Nanobody variants against a Bacillus transglycosylase

The target is a Bacillus transglycosylase, possibly a single domain of it: MAVQCDECLKDFEVRPKERPLNNSGIEEMYFECPHCSKHYTVIITDRETRKLIRKVKRLRQTPDSVKEADEIQRQIKTKVDALKEEYRRA

The starting binder is a nanobody (VHH), numbered sequentially along its chain: ELQLVESGGGLVQAGGSLTVSCAASQFILDYYLMHWSRQAPGKERELVATIWFDGMTLYADTVKGRFTISRDNAKNTLYLQMNSLKPEDTAMYYCARSLLGDIYDDYWGQGTQVTVSG

This is the structural model for those sequences.
């Protein structure tokens, strides 16, 4: 995906990376502009949230699991929203 | 059956505006990452806009400032408002669903054609 950096105005390809935010299993998925290093946070996850993400990935390989996948996606959204608020608040 | 059905495409003059819609069935749209992609004849598919769980949006540089992605949870529908349209925006437009942690893992519908003349 090619986007324009809103800091330096140059185009770049989005290449997501992951990094730990602490020693308690909190991780950030992010990408950076390769030209000016502007940082973009995609999501912040904990171990339980990453476990749910893996479960949903397995379920999408099974066509009759739509309702179960939907419920797990609801849980993921709730957790990700809460984690982003907790760890990105100034 | 899980479906994403795009609509609202058509022929529009350069400089005009158009809204395309994507109705989701068999899943709750608000629980997923959603995006619009487009493919012009003879070109590779490109991502146009994304809306994240927290409402953050990301746009391709070619449409930034002209297009707006949004969703209506009551109607389970994704929208793309396209303003200041150019002939270069002519493409088949696809909405797509993505899972968290794999922002390139698309599932998309049949598309709706947008043609910009002039």
């Amino acid at each position: 995906m090619a986007v324009q950096c809103d800091e330096c105005l140059k185009d770049f390809e989005v290449r997501p990376k992951e990094r730990p935010l602490n020693n308690s299993g909190i991780e950030e998925m992010y990408f950076e502009c390769p030209h000016c290093s502007k940082h973009y946070t995609v999501i912040i996850t904990d171990r339980e949230t990453r476990k749910l993400i893996r479960k949903v990935k397995r379920l999408r390989q099974t066509p009759d699991s739509v309702k179960e996948a939907d419920e797990i996606q609801r849980q993921i959204k709730t957790k990700v929203d809460a984690l982003k608020e907790e760890y990105r608040r100034a | 059956e899980l479906q994403l059905v795009e609509s609202g495409g058509g022929l529009v003059q350069a400089g005009g505006s158009l809204t395309v819609s994507c109705a989701a069935s068999q899943f709750i749209l608000d629980y997923y990452l959603m995006h619009w992609s487009r493919q012009a004849p003879g070109k590779e598919r490109e991502l146009v806009a994304t809306i994240w769980f927290d409402g953050m949006t990301l746009y391709a540089d070619t449409v930034k400032g002209r297009f707006t992605i949004s969703r209506d949870n009551a109607k389970n529908t994704l929208y793309l408002q396209m303003n200041s349209l150019k002939p270069e925006d002519t493409a088949m437009y696809y909405c797509a669903r993505s899972l968290l942690g794999d922002i390139y893992d698309d599932y998309w519908g049949q598309g709706t054609q947008v043609t910009v003349s002039g």

All structures and outcomes described here are computational predictions, and none has been measured.

Candidate 1, F53R+L99F, is a poorer predicted binder than the start. It puts a positive charge in place of an aromatic ring in CDR2 and enlarges a hydrophobic residue in CDR3. Neither design can be placed reliably on the target, so contacts cannot explain the result.

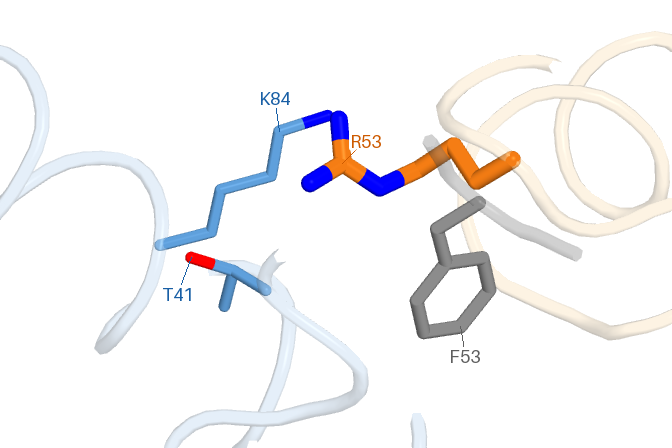
F53R near target Thr41 and Lys84, with the old binder laid onto the new pose (old side chain gray, new one orange, target residues blue). Only one of the repeated predictions is pictured each time, with dashes for its possible hydrogen bonds; the description keeps to bonds found in a majority of the models.

Candidate 2, Y31H+D54H, is expected to reduce affinity relative to the start. Histidines replace a CDR1 tyrosine and a CDR2 aspartate, shrinking one ring and removing a negative charge. The binding mode remains uncertain.

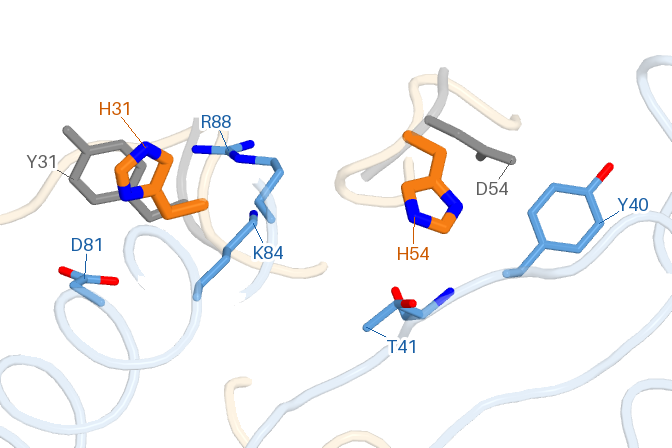
Y31H+D54H with target Tyr40, Thr41, Asp81, Lys84 and Arg88, the old binder overlaid on the new pose.

Candidate 3, F27R+Y32H, is predicted to be deleterious. Two aromatic CDR1 residues give way to more polar ones, and no dependable pose emerges to suggest why this hurts.

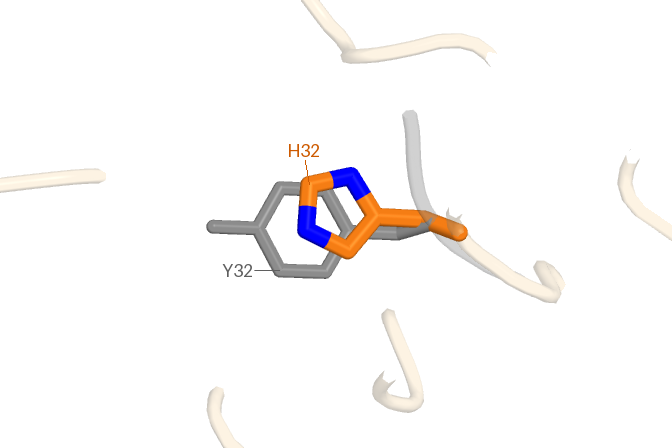
Y32H, with the old binder overlaid on the new pose and no target residue close enough to draw.

Candidate 4, Y32F+G101N, is less likely than the start to bind, by the model. It removes a hydroxyl from CDR1 and replaces a flexible glycine in CDR3, but the placement is too uncertain to interpret either change.

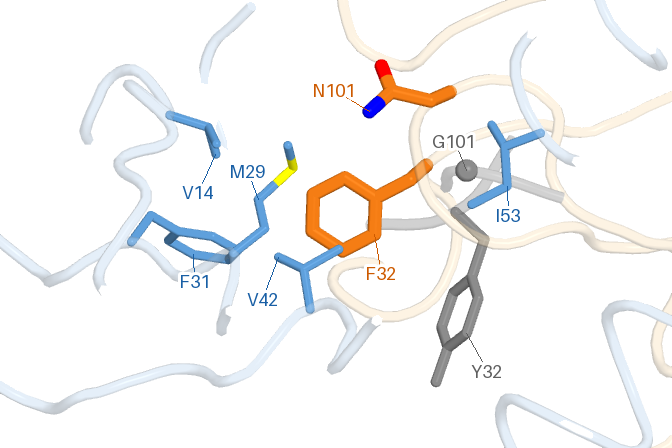
Y32F+G101N with target Val14, Met29, Phe31, Val42 and Ile53, the old binder overlaid on the new pose.

Candidate 5, F27L+I103F, gives a poorer predicted binder. Both positions stay hydrophobic, with a ring lost in CDR1 and another added in CDR3. There are no trustworthy contacts to compare.

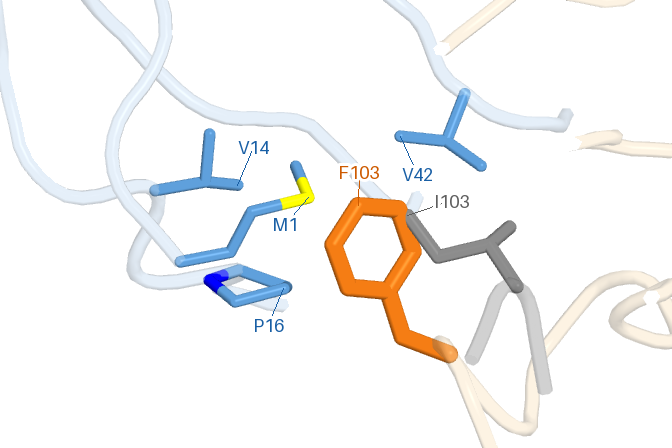
I103F beside target Met1, Val14, Pro16 and Val42.

Candidate 6, M56R, is expected to reduce affinity. The model prefers uncharged methionine to arginine at this CDR2 position, though without a settled pose the reason is unknown.

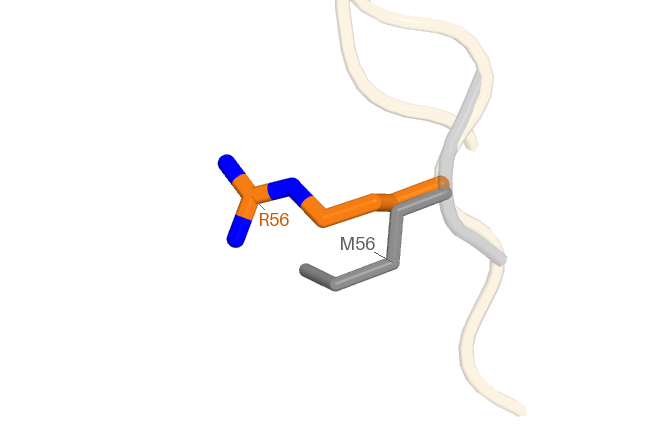
M56R, with the old binder overlaid on the new pose and no target residue near enough to show.

Candidate 7, D30Q, is predicted to be deleterious, and the start remains the running best. A short acidic side chain in CDR1 becomes a longer neutral amide, and the binder's position on the target is again unresolved.

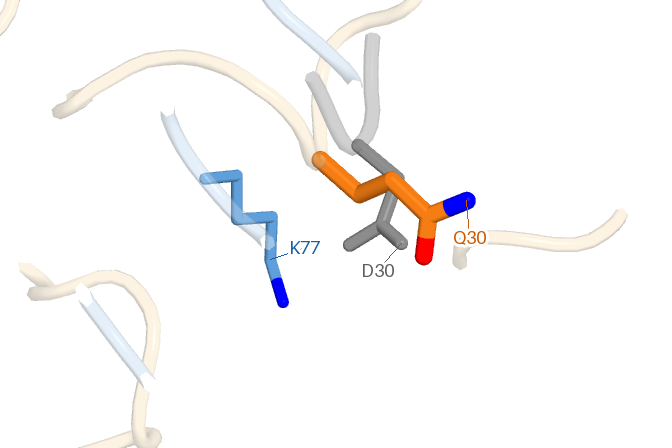
D30Q beside target Lys77.

Candidate 8, I28S+L100I, is a far better predicted binder and becomes the running best. The complex now has a defined pose. In CDR1, Ser28 hydrogen bonds through its backbone to target Asp70, while Ile100 in CDR3 rests against target Ile43, Ile76 and Lys77. The branched isoleucine may suit this largely hydrophobic junction of a strand and a helix, but the gain cannot be assigned to either mutation alone.

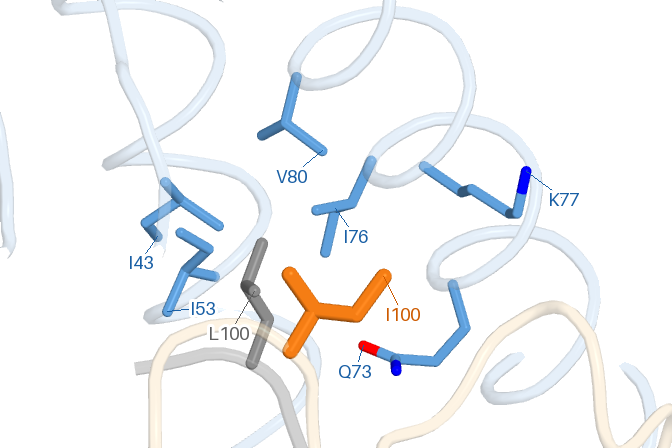
L100I among target Ile43, Ile53, Gln73, Ile76, Lys77 and Val80.

Candidate 9, L99N, is less likely to bind than the running best, by the model. Leu99 in CDR3 lies against target Lys57 and Gln73, whereas asparagine meets target Arg60 instead. Binder Phe53 also loses contact with target Val80. Leucine probably fits the nonpolar stems of those long side chains better than a small amide does.

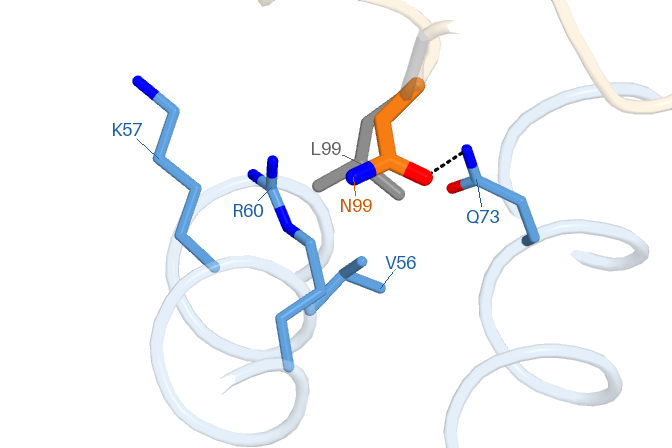
L99N near target Val56, Lys57, Arg60 and Gln73.

Candidate 10, D106Q, is expected to enhance affinity greatly and is carried forward. Asp106 in CDR3 only grazes target Arg60, and the neutral glutamine only grazes target Met1, so direct contacts do not explain the size of the effect. Elsewhere, binder His35 gains contact with target Met1, and binder Met56 with target Phe31. Binder Ile100 exchanges target Ile76 and Lys77 for Val42. The benefit may come from a shift in how the whole binder sits.

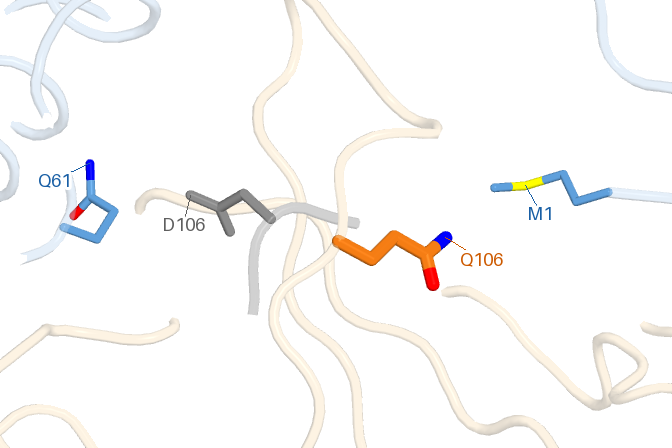
D106Q near target Met1 and Gln61.

Candidate 11, F27L+Y31D, is a much poorer predicted binder. In CDR1, Tyr31 spreads across Asp70, Gln73, Arg74 and Lys77 on a target helix. Aspartate keeps the backbone hydrogen bond to Gln73 and forms a salt bridge with Arg74, but covers less of the helix. Binder position 27 loses its marginal contact with target Asp70. New hydrogen bonds appear nearby, yet binder Ser28 loses its bond to Asp70, and binder Leu2 and His35 leave target Val66 and Met1, respectively. The new polar contacts apparently cannot make up for these losses.

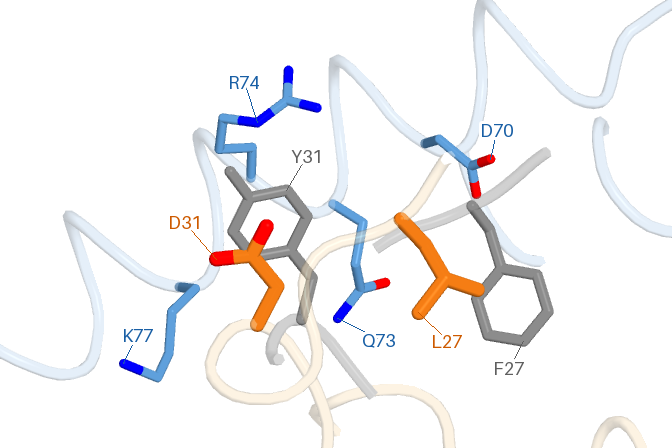
F27L+Y31D with target Asp70, Gln73, Arg74 and Lys77.

Candidate 12, S28A+Y104G, is predicted to be strongly deleterious. Binder Ala28 retains the backbone hydrogen bond to target Asp70. Tyr104 in CDR3 leans on target Met1 and hydrogen bonds to target Glu13 and the backbone of Met1 and Val14, whereas glycine makes no lasting contact. Losing the tyrosine is the likelier cause, although the pair does not isolate it.

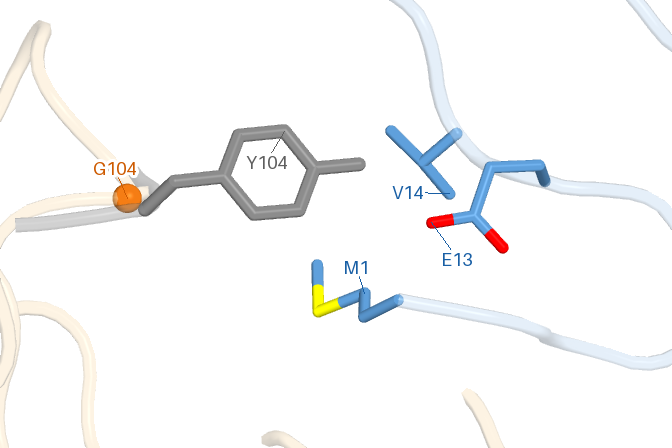
Y104G beside target Met1, Glu13 and Val14.

Candidate 13, W52F+Y104D, is expected to reduce affinity sharply. In CDR2, Phe52 still reaches target Phe31 and Val42, as tryptophan does. Binder Asp104 keeps none of the tyrosine's contacts, and binder His35 and Met56 lose target Met1 and Phe31, respectively. Suspicion again falls on position 104, where aspartate may be too short and may also be repelled by target Glu13.

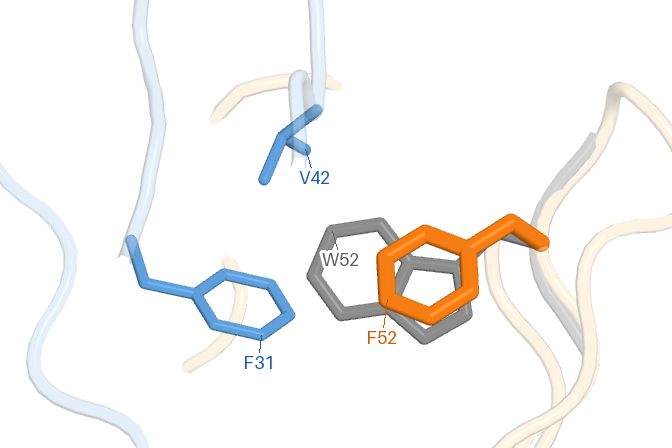
W52F against target Phe31 and Val42.

Candidate 14, Q26Y+F53Y, is predicted to be about neutral and is not kept. Position 26 in CDR1 stays at the fringe of the interface. In CDR2, Phe53 touches target Lys77 and Val80, and tyrosine adds target Ile43 and Asp81 along with a hydrogen bond to the backbone of Val42. Meanwhile, binder Met56 loses target Phe31, and binder Ile100 trades target Val42 and Ile53 for Lys77 and Val80. The gains and losses may cancel.

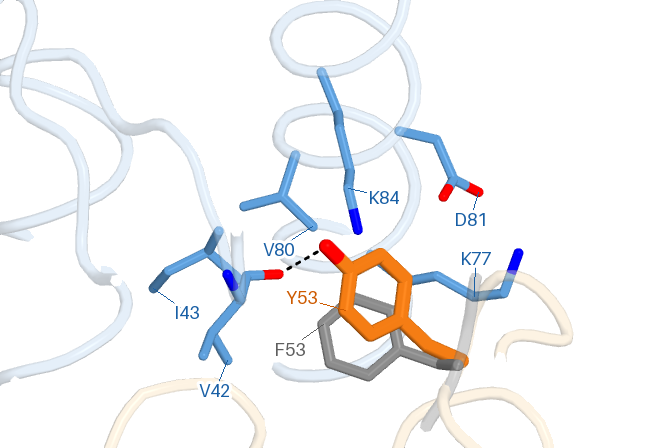
F53Y among target Val42, Ile43, Lys77, Val80, Asp81 and Lys84.

Candidate 15, Y31F, makes binding less likely, by the model. Only a hydroxyl is removed, and the ring still lies along target Gln73, Arg74 and Lys77. However, its contact with target Asp70 and the backbone hydrogen bond to Gln73 disappear, and binder Met56 and Ile100 give up some of their hydrophobic partners. The hydroxyl seems to help seat CDR1 on the helix.

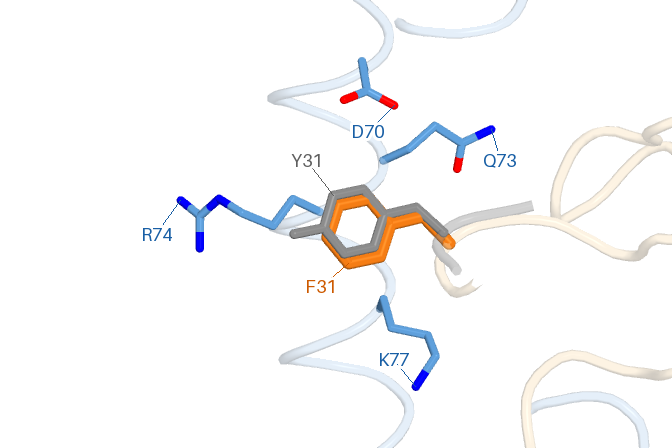
Y31F along target Asp70, Gln73, Arg74 and Lys77.

Candidate 16, Y32N+Y59T, is a far poorer predicted binder, with no reliable pose. In the running best, Tyr32 in CDR1 hydrogen bonds to target Asp70 and rests on Gln73, while Tyr59 in CDR2 pairs backbone to backbone with target Gln4. Asparagine may lack the reach for the first role, and threonine could disturb the second indirectly. Their effects cannot be separated.

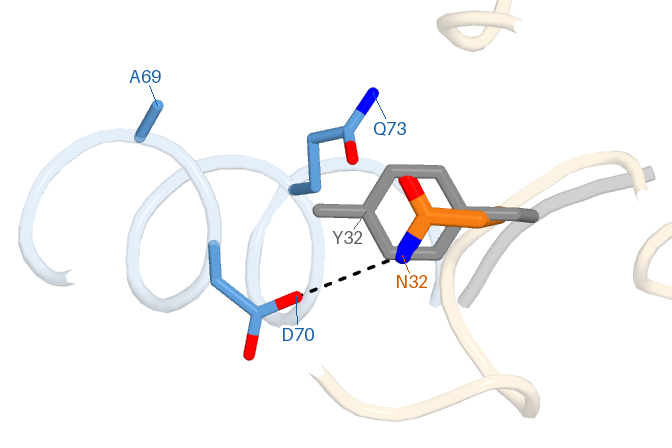
Y32N near target Ala69, Asp70 and Gln73.

Candidate 17, Y32R+L58Q, is expected to reduce affinity greatly, and its placement is uncertain. Besides replacing binder Tyr32, it removes Leu58, which in CDR2 nestles against Val3, Phe31 and Tyr40 on the target's strands. A polar amide plausibly suits that hydrophobic patch poorly, though the arginine may also contribute.

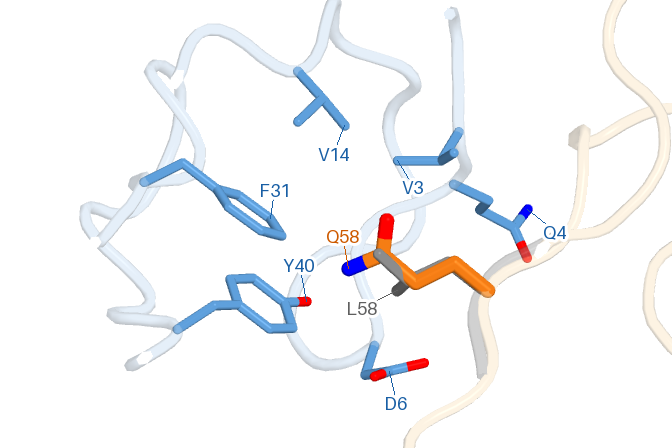
L58Q with target Val3, Gln4, Asp6, Val14, Phe31 and Tyr40, the variant overlaid on the earlier design's pose.

Candidate 18, D30P+L58E, is predicted to be highly deleterious, leaving no well-defined complex. Binder Asp30 touches target Lys77 in the running best, and proline could distort this part of CDR1. Glutamate would bring a charge to the hydrophobic patch that binder Leu58 covers. Either mutation, or both, could be responsible.

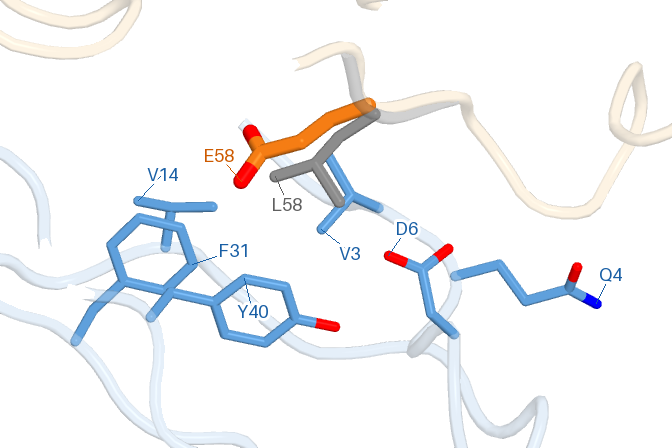
L58E with target Val3, Gln4, Asp6, Val14, Phe31 and Tyr40, the variant overlaid on the earlier design's pose.

Candidate 19, F53Y+G101Q, is a better predicted binder and becomes the running best. Binder Tyr53 keeps the phenylalanine's contacts with target Lys77 and Val80 and extends to Val42, Ile43 and Lys84, hydrogen bonding to Lys84 and the Val42 backbone. In CDR3, Gly101 only brushes target Ile53 and Lys57, whereas glutamine sits against Ile53 and hydrogen bonds to target Gln73. These additions appear to outweigh the losses, which include a salt bridge between binder Lys64 and target Asp6. Since F53Y is about neutral alongside Q26Y, the benefit may depend on Gln101 or on the combination, but neither mutation is tested alone.

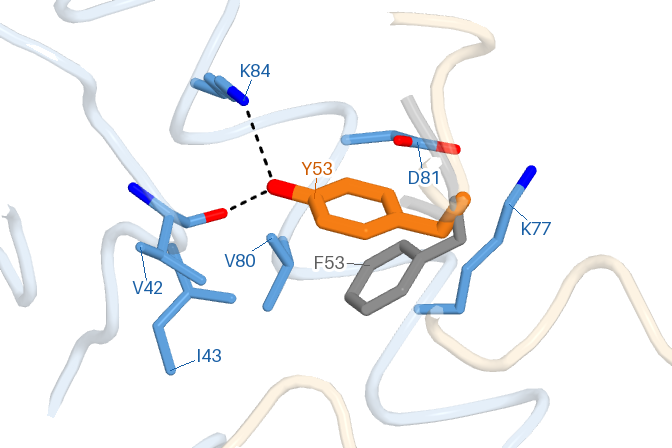
F53Y among target Val42, Ile43, Lys77, Val80, Asp81 and Lys84.

The best design overall is candidate 19, which carries I28S+F53Y+L100I+G101Q+D106Q. It is a far better predicted binder than the start, and its interface is modelled with confidence.

Its sequence is: ELQLVESGGGLVQAGGSLTVSCAASQFSLDYYLMHWSRQAPGKERELVATIWYDGMTLYADTVKGRFTISRDNAKNTLYLQMNSLKPEDTAMYYCARSLIQDIYDQYWGQGTQVTVSG

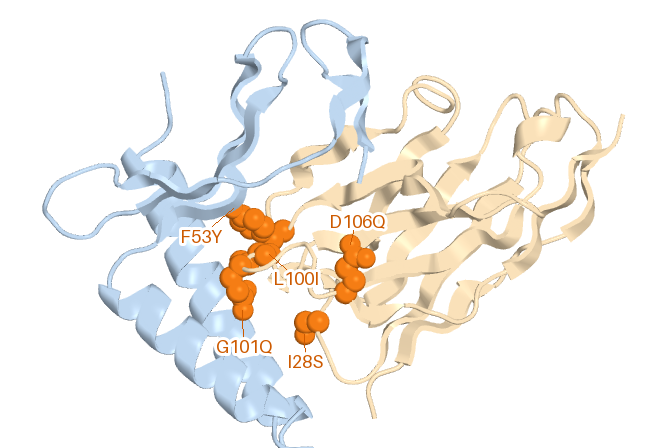
The whole final complex, with the target pale blue, the binder pale orange and the side chains that differ from the start as orange spheres.

The predictions favor a binder that covers both the target helix running through Asp70 to Lys84 and the neighboring strands. On the helix, they favor tyrosines at binder positions 31 and 32, which combine a broad ring with hydrogen bonding, alongside a small Ser28 bonded to target Asp70. Between helix and strand, the preferred design has a branched hydrophobic Ile100 and an aromatic Tyr53, supported by binder Gln101 reaching target Gln73 and binder Asp54 pairing with target Lys84. On the strands, it uses hydrophobic Trp52, Met56 and Leu58, while binder Tyr104 hydrogen bonds to the backbone of target Val14. The model also prefers leucine to asparagine at binder position 99, and strongly prefers glutamine to aspartate at 106, apparently for indirect reasons.

The predictions argue against removing the hydroxyl of binder Tyr31, replacing Tyr32, shrinking Tyr104, putting arginine at 56, or making position 58 polar or charged. The evidence is firmest at positions 31, 56, 99 and 106, where mutations are tested singly. At 28, 32, 53, 58, 100, 101 and 104, the preferences are inferred from paired mutations and modelled contacts.